Biochemist: The target is a Bro-N domain-containing protein from Pseudomonadota, possibly just one domain of it: MATDLIPFSFDSLAVRTFADDAGEPWFCAKDVCDVLGYVNDSDAIKKHCRTKGVAKRDSPTSSGVQALSFINEGNLYRLIIKSRKPEAERFESWVCDESG

The starting nanobody, numbered sequentially along its chain, is: QVQLVESGGGLAKPGGSLRLSCVATGTSFKILIAGWYRQAPGKDRELVAEILIDGSTNYADSVKGRFTISRDDAKNAVYLQMSDLKSEDTAVYYCNILALVHAGGYPFIAKYWGQGTRVTVSS

Folding the sequences together gives this model.
């Protein structure tokens, strides 16, 4: 017999982040791409992100300090939408809203 | 801390309807991707439906045209309207949310799973 639900809490994902001087969040592009299933983070950034929302930061890694790419919240949303949205549904929505 | 509370499961007859609800409690978060998964006895958990931050949706072929996912960001809630239920829809249904969370002023991305709500479809 199914019973009442027990509230469940989370595991945080391994997405490296920082907040800039204005308090805005930035997300490691490779880590985001791993979560979303992109094979190549550089290619995903090139295809889907706006340049203003991409930054390089020297970051600690297991191999020492490396320059990693970080994306802002807007680019995070762009990567999410492109990673899941069926091509046919995007095409139909775009055609229907062609005035935009 | 974010917690998911699922409800709306239970017993239904073939051709019937149920509405599942998943309410996320907590502050300073945004749902990036929300979805419903299901697991029948002896089967792997499978995606049923998902809804993205822009409101676009994806459905498993087995439920397309019968189930509708929706979200209400003001209530931090995700819903699955199930219609024309069939015996093969019998499973435990799990809410899953990928969220951007601000805790103590720090942004992070977290995935939350509900504990599951059972749906049984039988005559």
């Amino acid at each position: 017999m199914a019973t009442d639900l027990i509230p469940f809490s989370f595991d945080s994902l391994a997405v490296r982040t920082f907040a800039d001087d204005a308090g805005e969040p930035w997300f490691c592009a490779k880590d985001v791409c791993d979560v979303l299933g992109y094979v190549n983070d550089s290619d995903a950034i090139k295809k889907h992100c706006r340049t203003k929302g991409v930054a390089k930061r020297d970051s600690p890694t297991s191999s020492g300090v490396q320059a990693l790419s970080f994306i802002n919240e807007g680019n995070l949303y762009r990567l999410i939408i492109k990673s899941r949205k069926p091509e046919a549904e995007r095409f139909e929505s775009w055609v229907c809203d062609e005035s935009g | 801390q974010v917690q998911l509370v699922e409800s709306g499961g239970g017993l239904a007859k073939p051709g019937g309807s149920l509405r599942l609800s998943c309410v996320a409690t907590g502050t300073s978060f945004k749902i990036l991707i929300a979805g419903w998964y299901r697991q029948a006895p002896g089967k792997d958990r499978e995606l049923v439906a998902e809804i993205l931050i822009d409101g676009s949706t994806n459905y498993a072929d087995s439920v397309k045209g019968r189930f509708t996912i929706s979200r209400d960001d003001a209530k931090n809630a995700v819903y699955l309207q199930m219609s024309d239920l069939k015996s093969e829809d019998t499973a435990v249904y799990y809410c899953n949310i990928l969220a951007l969370v601000h805790a103590g002023g720090y942004p992070f991305i977290a995935k939350y799973w509900g504990q599951g709500t059972r749906v049984t479809v039988s005559s």

Structural biologist: All the structures and effects here come from computation, not from experiment.

Biochemist: What happens when the nanobody's Asp54 changes to Pro in CDR2, and Leu98 to Ile in CDR3?

Structural biologist: Computed binding goes down. Asp54 rests on target Ile81 and forms a salt bridge with target Lys85, while proline keeps neither contact. The pose shifts, and residue 98 leaves target Val35. The lost charge pair may matter, but the substitutions aren't separated.

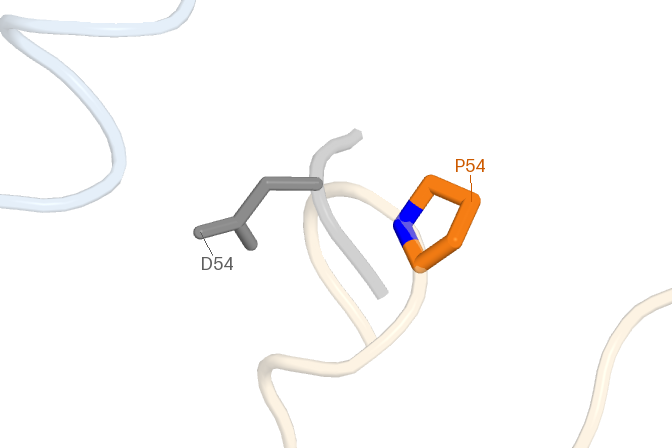
Asp54 to Pro, with the old binder laid onto the new pose; old side chains are gray, new ones orange and target residues blue, though none is close enough to draw here. The close-ups each come from a single predicted structure, whose polar contacts are dashed; the description keeps to bonds found in a majority of the models.

Biochemist: From the start again, what about Val101 to Glu and Lys111 to Ala in CDR3?

Structural biologist: This mutant scores above the start and becomes the working design. Residue 101 has no lasting contact either way. Lys111 touches target Leu13 and shares a backbone hydrogen bond with target Asp11; in a shifted pose, alanine sits against target Phe10 instead. A small nonpolar side chain may suit that aromatic ring.

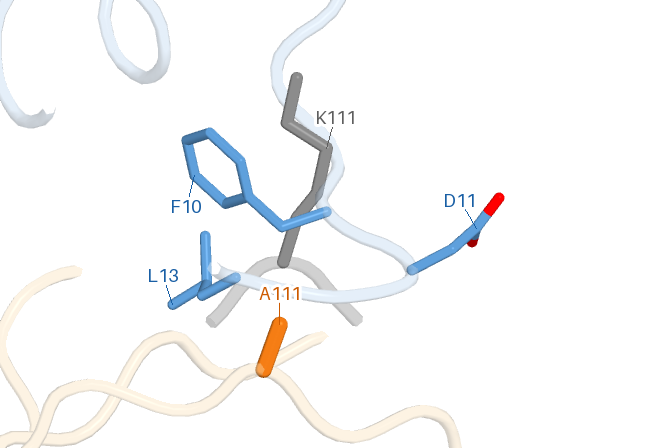
Lys111 to Ala, with target Phe10, Asp11 and Leu13.

Biochemist: And Ile33 to Pro in CDR1, with Leu52 to Ile and Asn58 to Gly in CDR2?

Structural biologist: These are expected to hurt badly, and no reliable complex emerges. In the working design, Ile33 lies against target Ile80 and Leu52 against target Arg84, which Asn58 only grazes. Proline and glycine could also unsettle the backbone supporting these contacts.

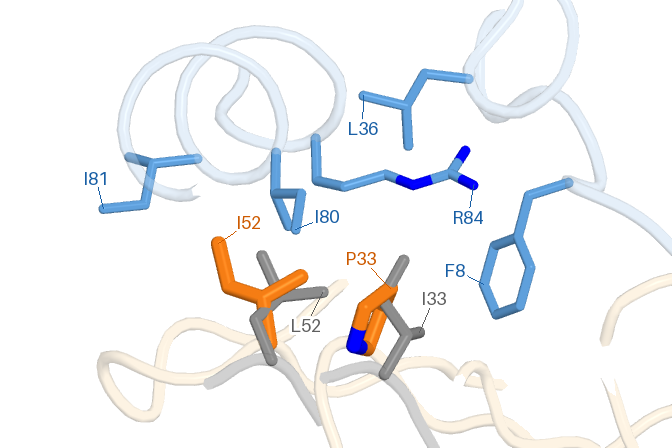
Leu52 to Ile and Ile33 to Pro on the earlier pose, near target Phe8, Ile80 and Arg84.

Biochemist: How does Leu32 to Ile in CDR1 fare with Leu98 to Ile?

Structural biologist: The pair is predicted to boost binding and is carried forward. Of leucine's target partners, Leu76, Tyr77 and Ile80, Ile32 keeps only Tyr77. Residue 98 stays on target Phe10. Elsewhere, binder Tyr37, Glu50 and Leu52 gain target Pro7, Leu5 and Phe8, respectively, so wider coverage of the target's N-terminal loop may outweigh the losses on its helix.

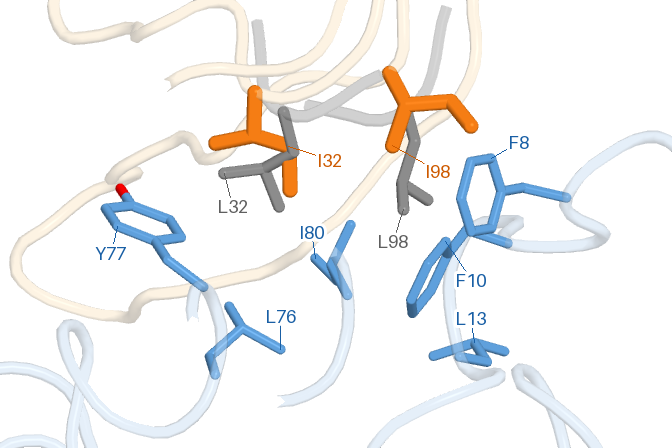
Leu32 to Ile and Leu98 to Ile, near target Phe10, Leu76, Tyr77 and Ile80.

Biochemist: What about Ala103 to Ser and Tyr106 to Glu in CDR3?

Structural biologist: Computed binding is essentially unchanged, so the working design stays. Residue 103 makes no stable contact in either form, and glutamate gives up only a faint touch on target Thr17. Both positions seem peripheral.

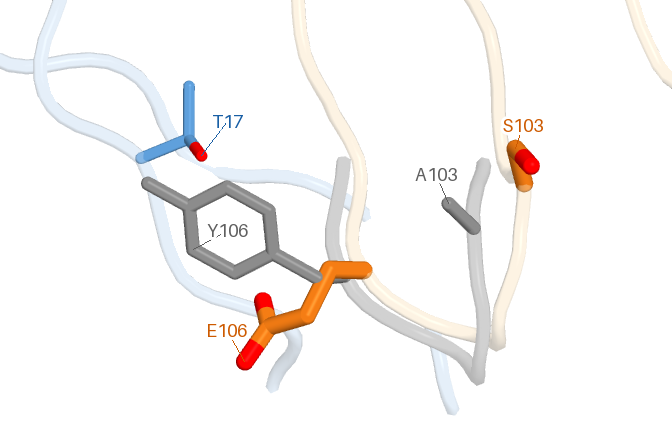
Tyr106 to Glu and Ala103 to Ser, with target Thr17.

Biochemist: Suppose Lys30 changes to Tyr in CDR1, Ile53 to Met in CDR2 and Leu100 to Phe in CDR3.

Structural biologist: That scores far below the working design, with no dependable pose. Lys30's salt bridge to target Glu73 becomes impossible. Ile53 normally meets target Tyr77, and Leu100 meets target Phe27 and Glu73, so the new rings may crowd this patch.

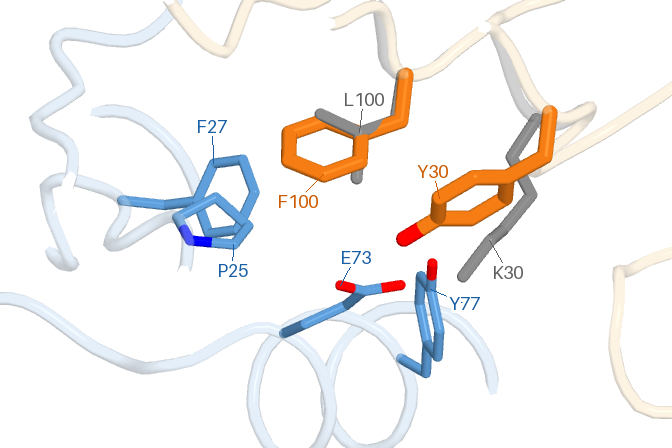
Leu100 to Phe and Lys30 to Tyr on the earlier pose, near target Phe27, Glu73 and Tyr77.

Biochemist: And Ile53 to Tyr, Asp54 to Gly and, in CDR3, Ile109 to Val?

Structural biologist: Computed binding goes down sharply, and the placement becomes uncertain. Residues 53 and 54 normally cover target Tyr77 and Ile81 on the helix. Ile109 nestles among target Phe10, Val15 and Phe27, a hydrophobic cluster that the shorter valine may underfill.

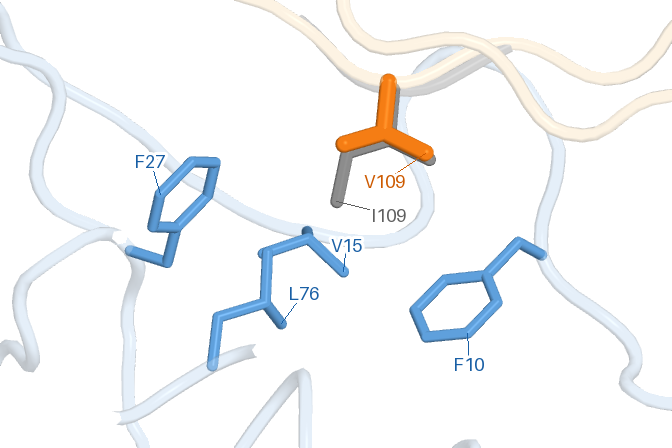
Ile109 to Val on the earlier pose, among target Phe10, Val15, Phe27 and Leu76.

Biochemist: What comes of Ile33 to Thr, Asp54 to Glu and Asn58 to Tyr?

Structural biologist: They are predicted to diminish binding greatly, leaving no convincing pose. Ile33 now bridges target Phe8, Phe10 and Ile80, where threonine's hydroxyl would probably sit poorly. Longer side chains might also disturb Asp54's contact with target Ile81 and Asn58's with target Leu5.

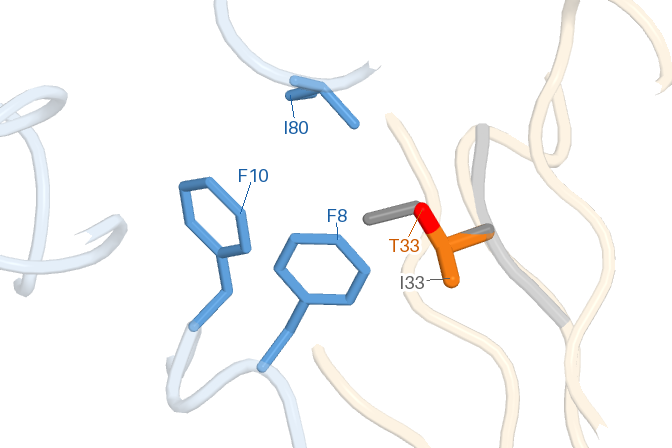
Ile33 to Thr on the earlier pose, with target Phe8, Phe10 and Ile80.

Biochemist: Within CDR3, how about Ile98 to Leu, Tyr106 to Glu and Pro107 to His?

Structural biologist: This combination is expected to hurt. The pose moves, and residue 98 trades target Phe10 for Phe8. His107 keeps proline's backbone hydrogen bond to target Thr17 and its contact with Pro25, but loses Phe18 and Ala19. Glu106 again has no steady partner, so I suspect the other substitutions.

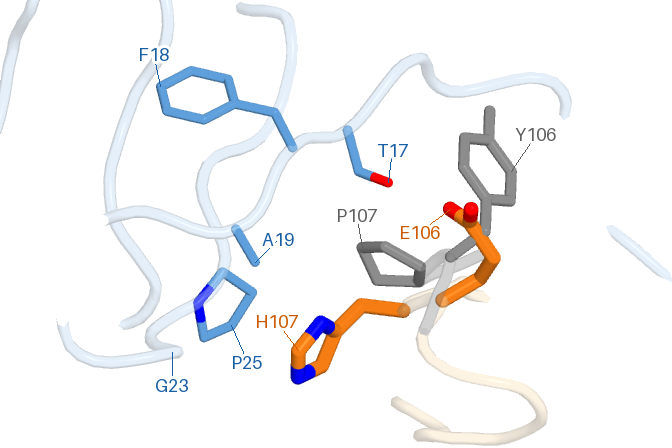
Pro107 to His and Tyr106 to Glu, near target Thr17, Phe18, Ala19 and Pro25.

Biochemist: What if Ile33 changes to Thr, Ile53 to Asn and, in CDR3, Ala110 to Thr?

Structural biologist: The mutant scores far below the working design and cannot be placed reliably. Ala110 has no regular contact to lose. The isoleucines, however, cover target Phe8, Phe10, Ile80 and Tyr77, and polar replacements probably match that greasy surface poorly.

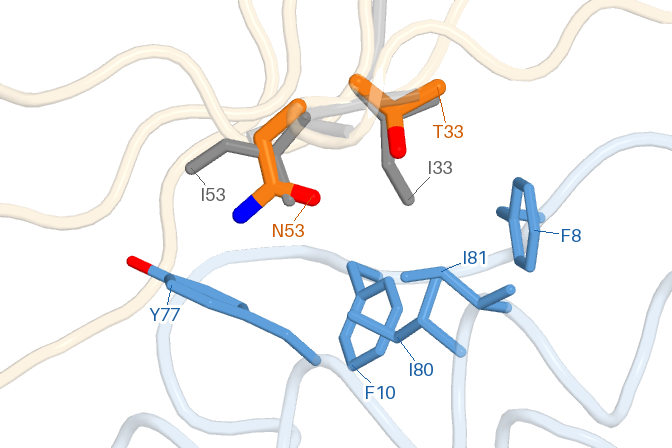
Ile33 to Thr and Ile53 to Asn on the earlier pose, near target Phe8, Phe10, Tyr77 and Ile80.

Biochemist: And Ile53 to Leu with Tyr106 to Phe?

Structural biologist: Computed binding goes down a long way. Leu53 still meets target Tyr77, and Phe106 loses only a marginal contact, so the local changes explain little. The pose shifts, though, separating binder Ile33, Leu47 and Glu50 from the target's N-terminal loop.

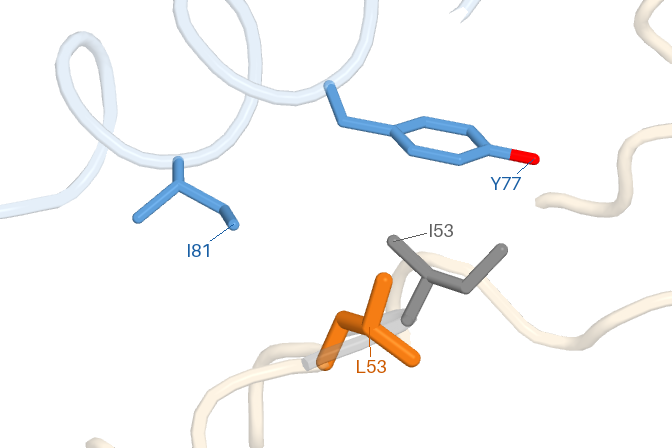
Ile53 to Leu, with target Tyr77 and Ile81.

Biochemist: How do Lys30 to Val, Ile32 to Leu and Tyr106 to Glu fare?

Structural biologist: They are predicted to boost binding, and this becomes the working design. Val30 gives up the salt bridge to target Glu73 and just brushes Tyr77, while Glu106 skims target Ala19. Leu32 reaches target Leu76 and Ile80 again, besides Tyr77, and binder Ile53 regains target Ile81. Fuller packing on the helix plausibly outweighs the lost charge pair.

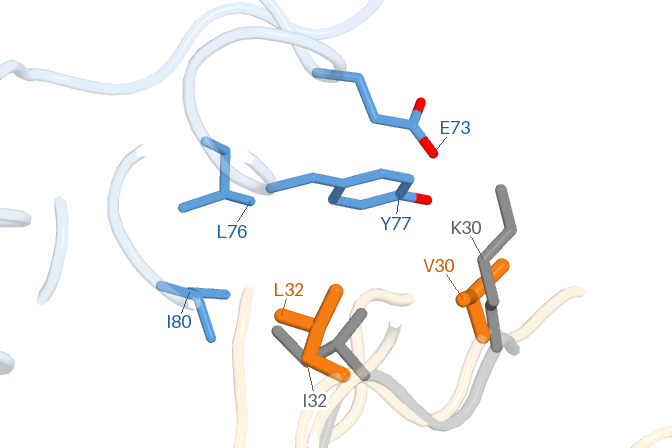
Ile32 to Leu and Lys30 to Val, with target Glu73, Leu76, Tyr77 and Ile80.

Biochemist: What about Leu32 to Asn and Ile98 to Asn?

Structural biologist: That is expected to hurt severely, and no trustworthy pose remains. Polar amides replace the hydrocarbon covering target Leu76, Tyr77, Ile80 and Phe10, where they would probably shed water without finding good hydrogen-bond partners.

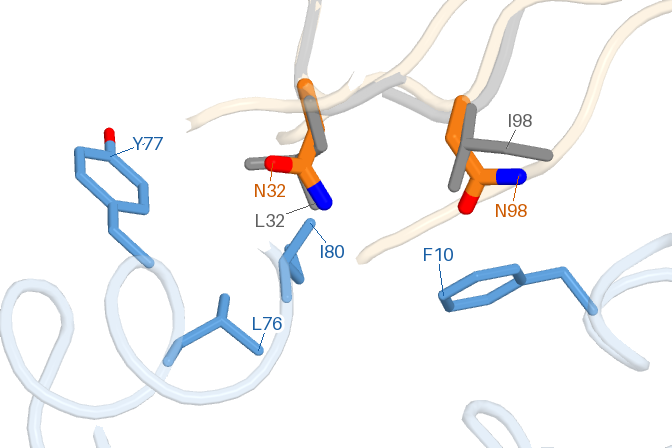
Leu32 to Asn and Ile98 to Asn on the earlier pose, with target Phe10, Leu76, Tyr77 and Ile80.

Biochemist: And Val30 to Ile with Ile109 to Thr?

Structural biologist: Computed binding goes down steeply, with no well-defined complex. Val30 hardly reaches the target, so the likelier cause is a smaller, polar residue at 109, amid target Phe10, Val15 and Phe27.

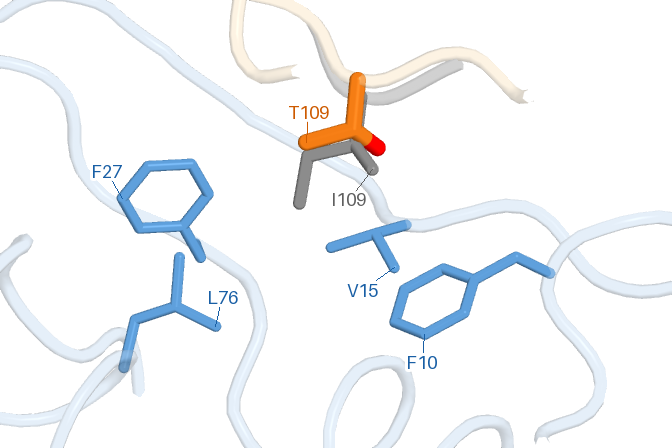
Ile109 to Thr on the earlier pose, among target Phe10, Val15, Phe27 and Leu76.

Biochemist: What do Asn58 to Lys and Leu100 to Thr do?

Structural biologist: Together they score below the working design. Lys58 keeps target Leu5 and adds packing and a hydrogen bond to the backbone at target Arg84. The shorter Thr100 keeps target Phe27 but loses Glu73, and binder Ile53, Asp61 and Trp113 also lose contacts. Those losses apparently outweigh the gains.

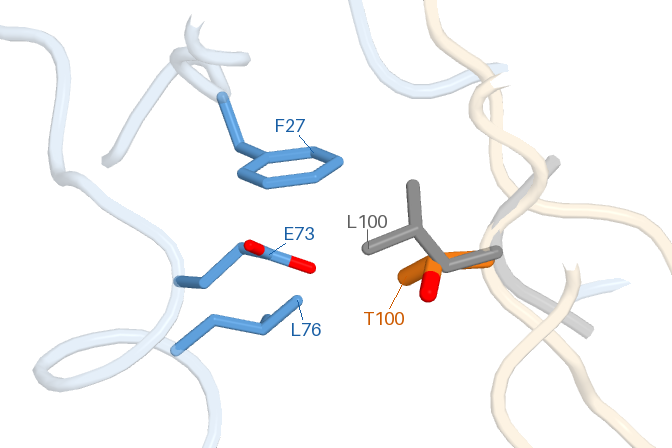
Leu100 to Thr, with target Phe27, Glu73 and Leu76.

Biochemist: How about Asn58 to Thr and Pro107 to Ala?

Structural biologist: These are predicted to diminish binding markedly. Thr58 leaves target Leu5. Ala107 retains target Pro25 but loses Phe18, Ala19 and the hydrogen bond to Thr17. As the pose shifts, binder Ile33, Ile98 and Ile109 all leave target Phe10. Proline's rigid ring may help hold CDR3 in position.

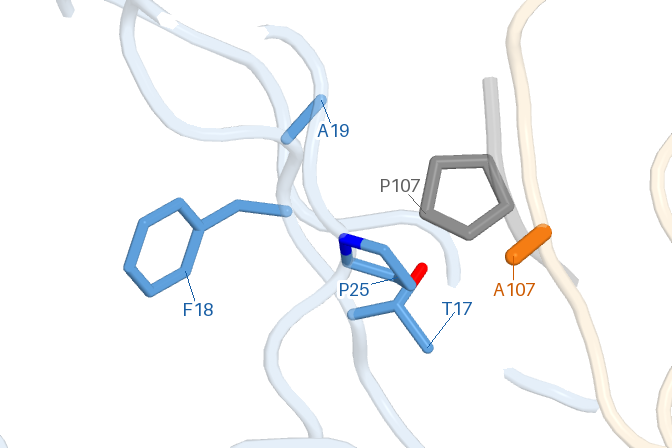
Pro107 to Ala, with target Thr17, Phe18, Ala19 and Pro25.

Biochemist: And Tyr59 to Lys in CDR2, with Gly105 to Arg and Ile109 to Leu in CDR3?

Structural biologist: This scores well below the working design, by a large margin. Residues 59 and 105 barely reach the target before or after. Leu109 keeps target Val15 and Phe27 but loses Phe10, as does binder Ile33. Isoleucine's shape may therefore matter as well as its hydrophobicity.

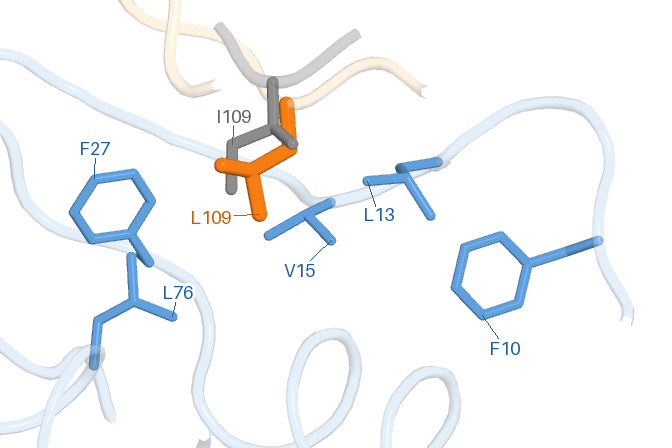
Ile109 to Leu, near target Phe10, Val15 and Phe27.

Biochemist: What happens with Leu52 to Thr and, in CDR3, His102 to Phe?

Structural biologist: They are expected to hurt greatly, and the pose is unresolved. His102 only grazes target Pro25, whereas Leu52 lies against target Ile80 and Arg84. Threonine may be too short and polar to replace it.

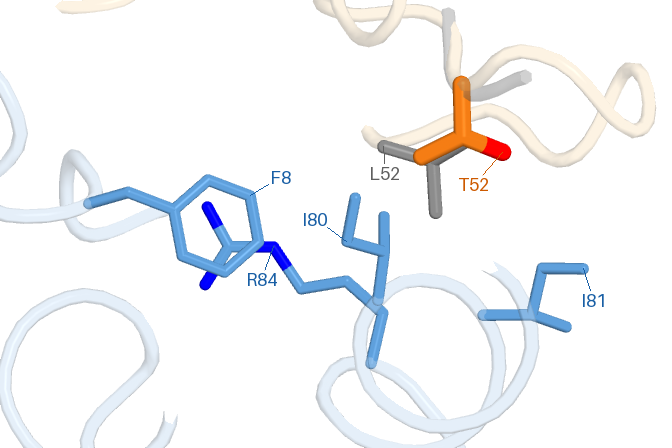
Leu52 to Thr on the earlier pose, near target Ile80, Ile81 and Arg84.

Biochemist: And Leu52 to Gln with Ile109 to Gly?

Structural biologist: Computed binding goes down drastically, without a credible pose. Glutamine brings an amide to target Ile80, and glycine removes the side chain lying among target Phe10, Val15 and Phe27. Either could be responsible.

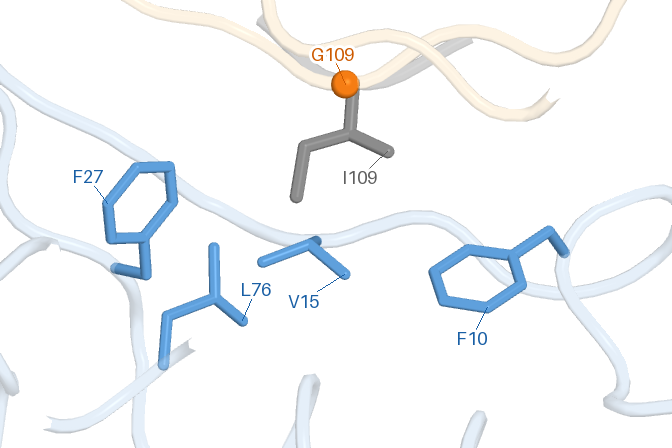
Ile109 to Gly on the earlier pose, among target Phe10, Val15, Phe27 and Leu76.

Biochemist: Which design is best overall?

Structural biologist: The one carrying Lys30 to Val, Leu98 to Ile, Val101 to Glu, Tyr106 to Glu and Lys111 to Ala. It scores far above the start, with a confidently modelled interface: QVQLVESGGGLAKPGGSLRLSCVATGTSFVILIAGWYRQAPGKDRELVAEILIDGSTNYADSVKGRFTISRDDAKNAVYLQMSDLKSEDTAVYYCNIIALEHAGGEPFIAAYWGQGTRVTVSS

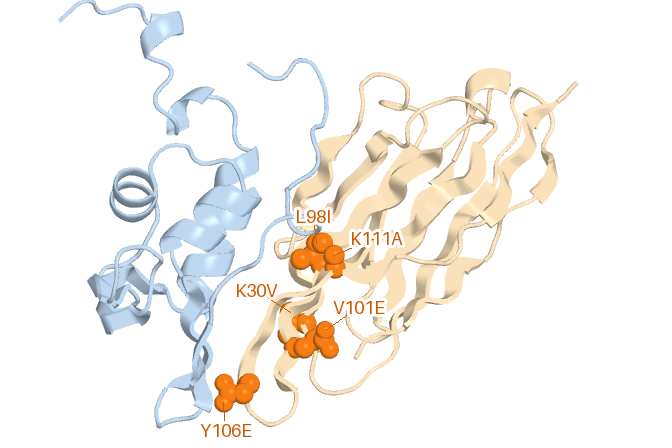
The final complex, with the target pale blue, the binder pale orange and side chains that differ from the start as orange spheres.

Biochemist: So what does this target want from a binder?

Structural biologist: The predictions favor closely fitting aliphatic side chains. Binder Ile33, Ile98 and Ile109 surround target Phe10, while binder Leu32, Leu52 and Ile53 cover the helix from Leu76 to Arg84. Binder Leu100 meets target Phe27, and Pro107 lies along the strand at target Thr17. Around these, framework Tyr37 and Leu47 touch target Pro7, and binder Glu50 pairs with target Arg84.

Peripheral positions 101, 103 and 106 can accept polar residues, and the salt bridge from position 30 appears dispensable. The predictions argue against polar or shortened side chains at the hydrophobic contacts, against replacing Pro107, and even against conservative swaps at 52, 53 and 109. Because the substitutions come in groups, each single-position preference remains an inference.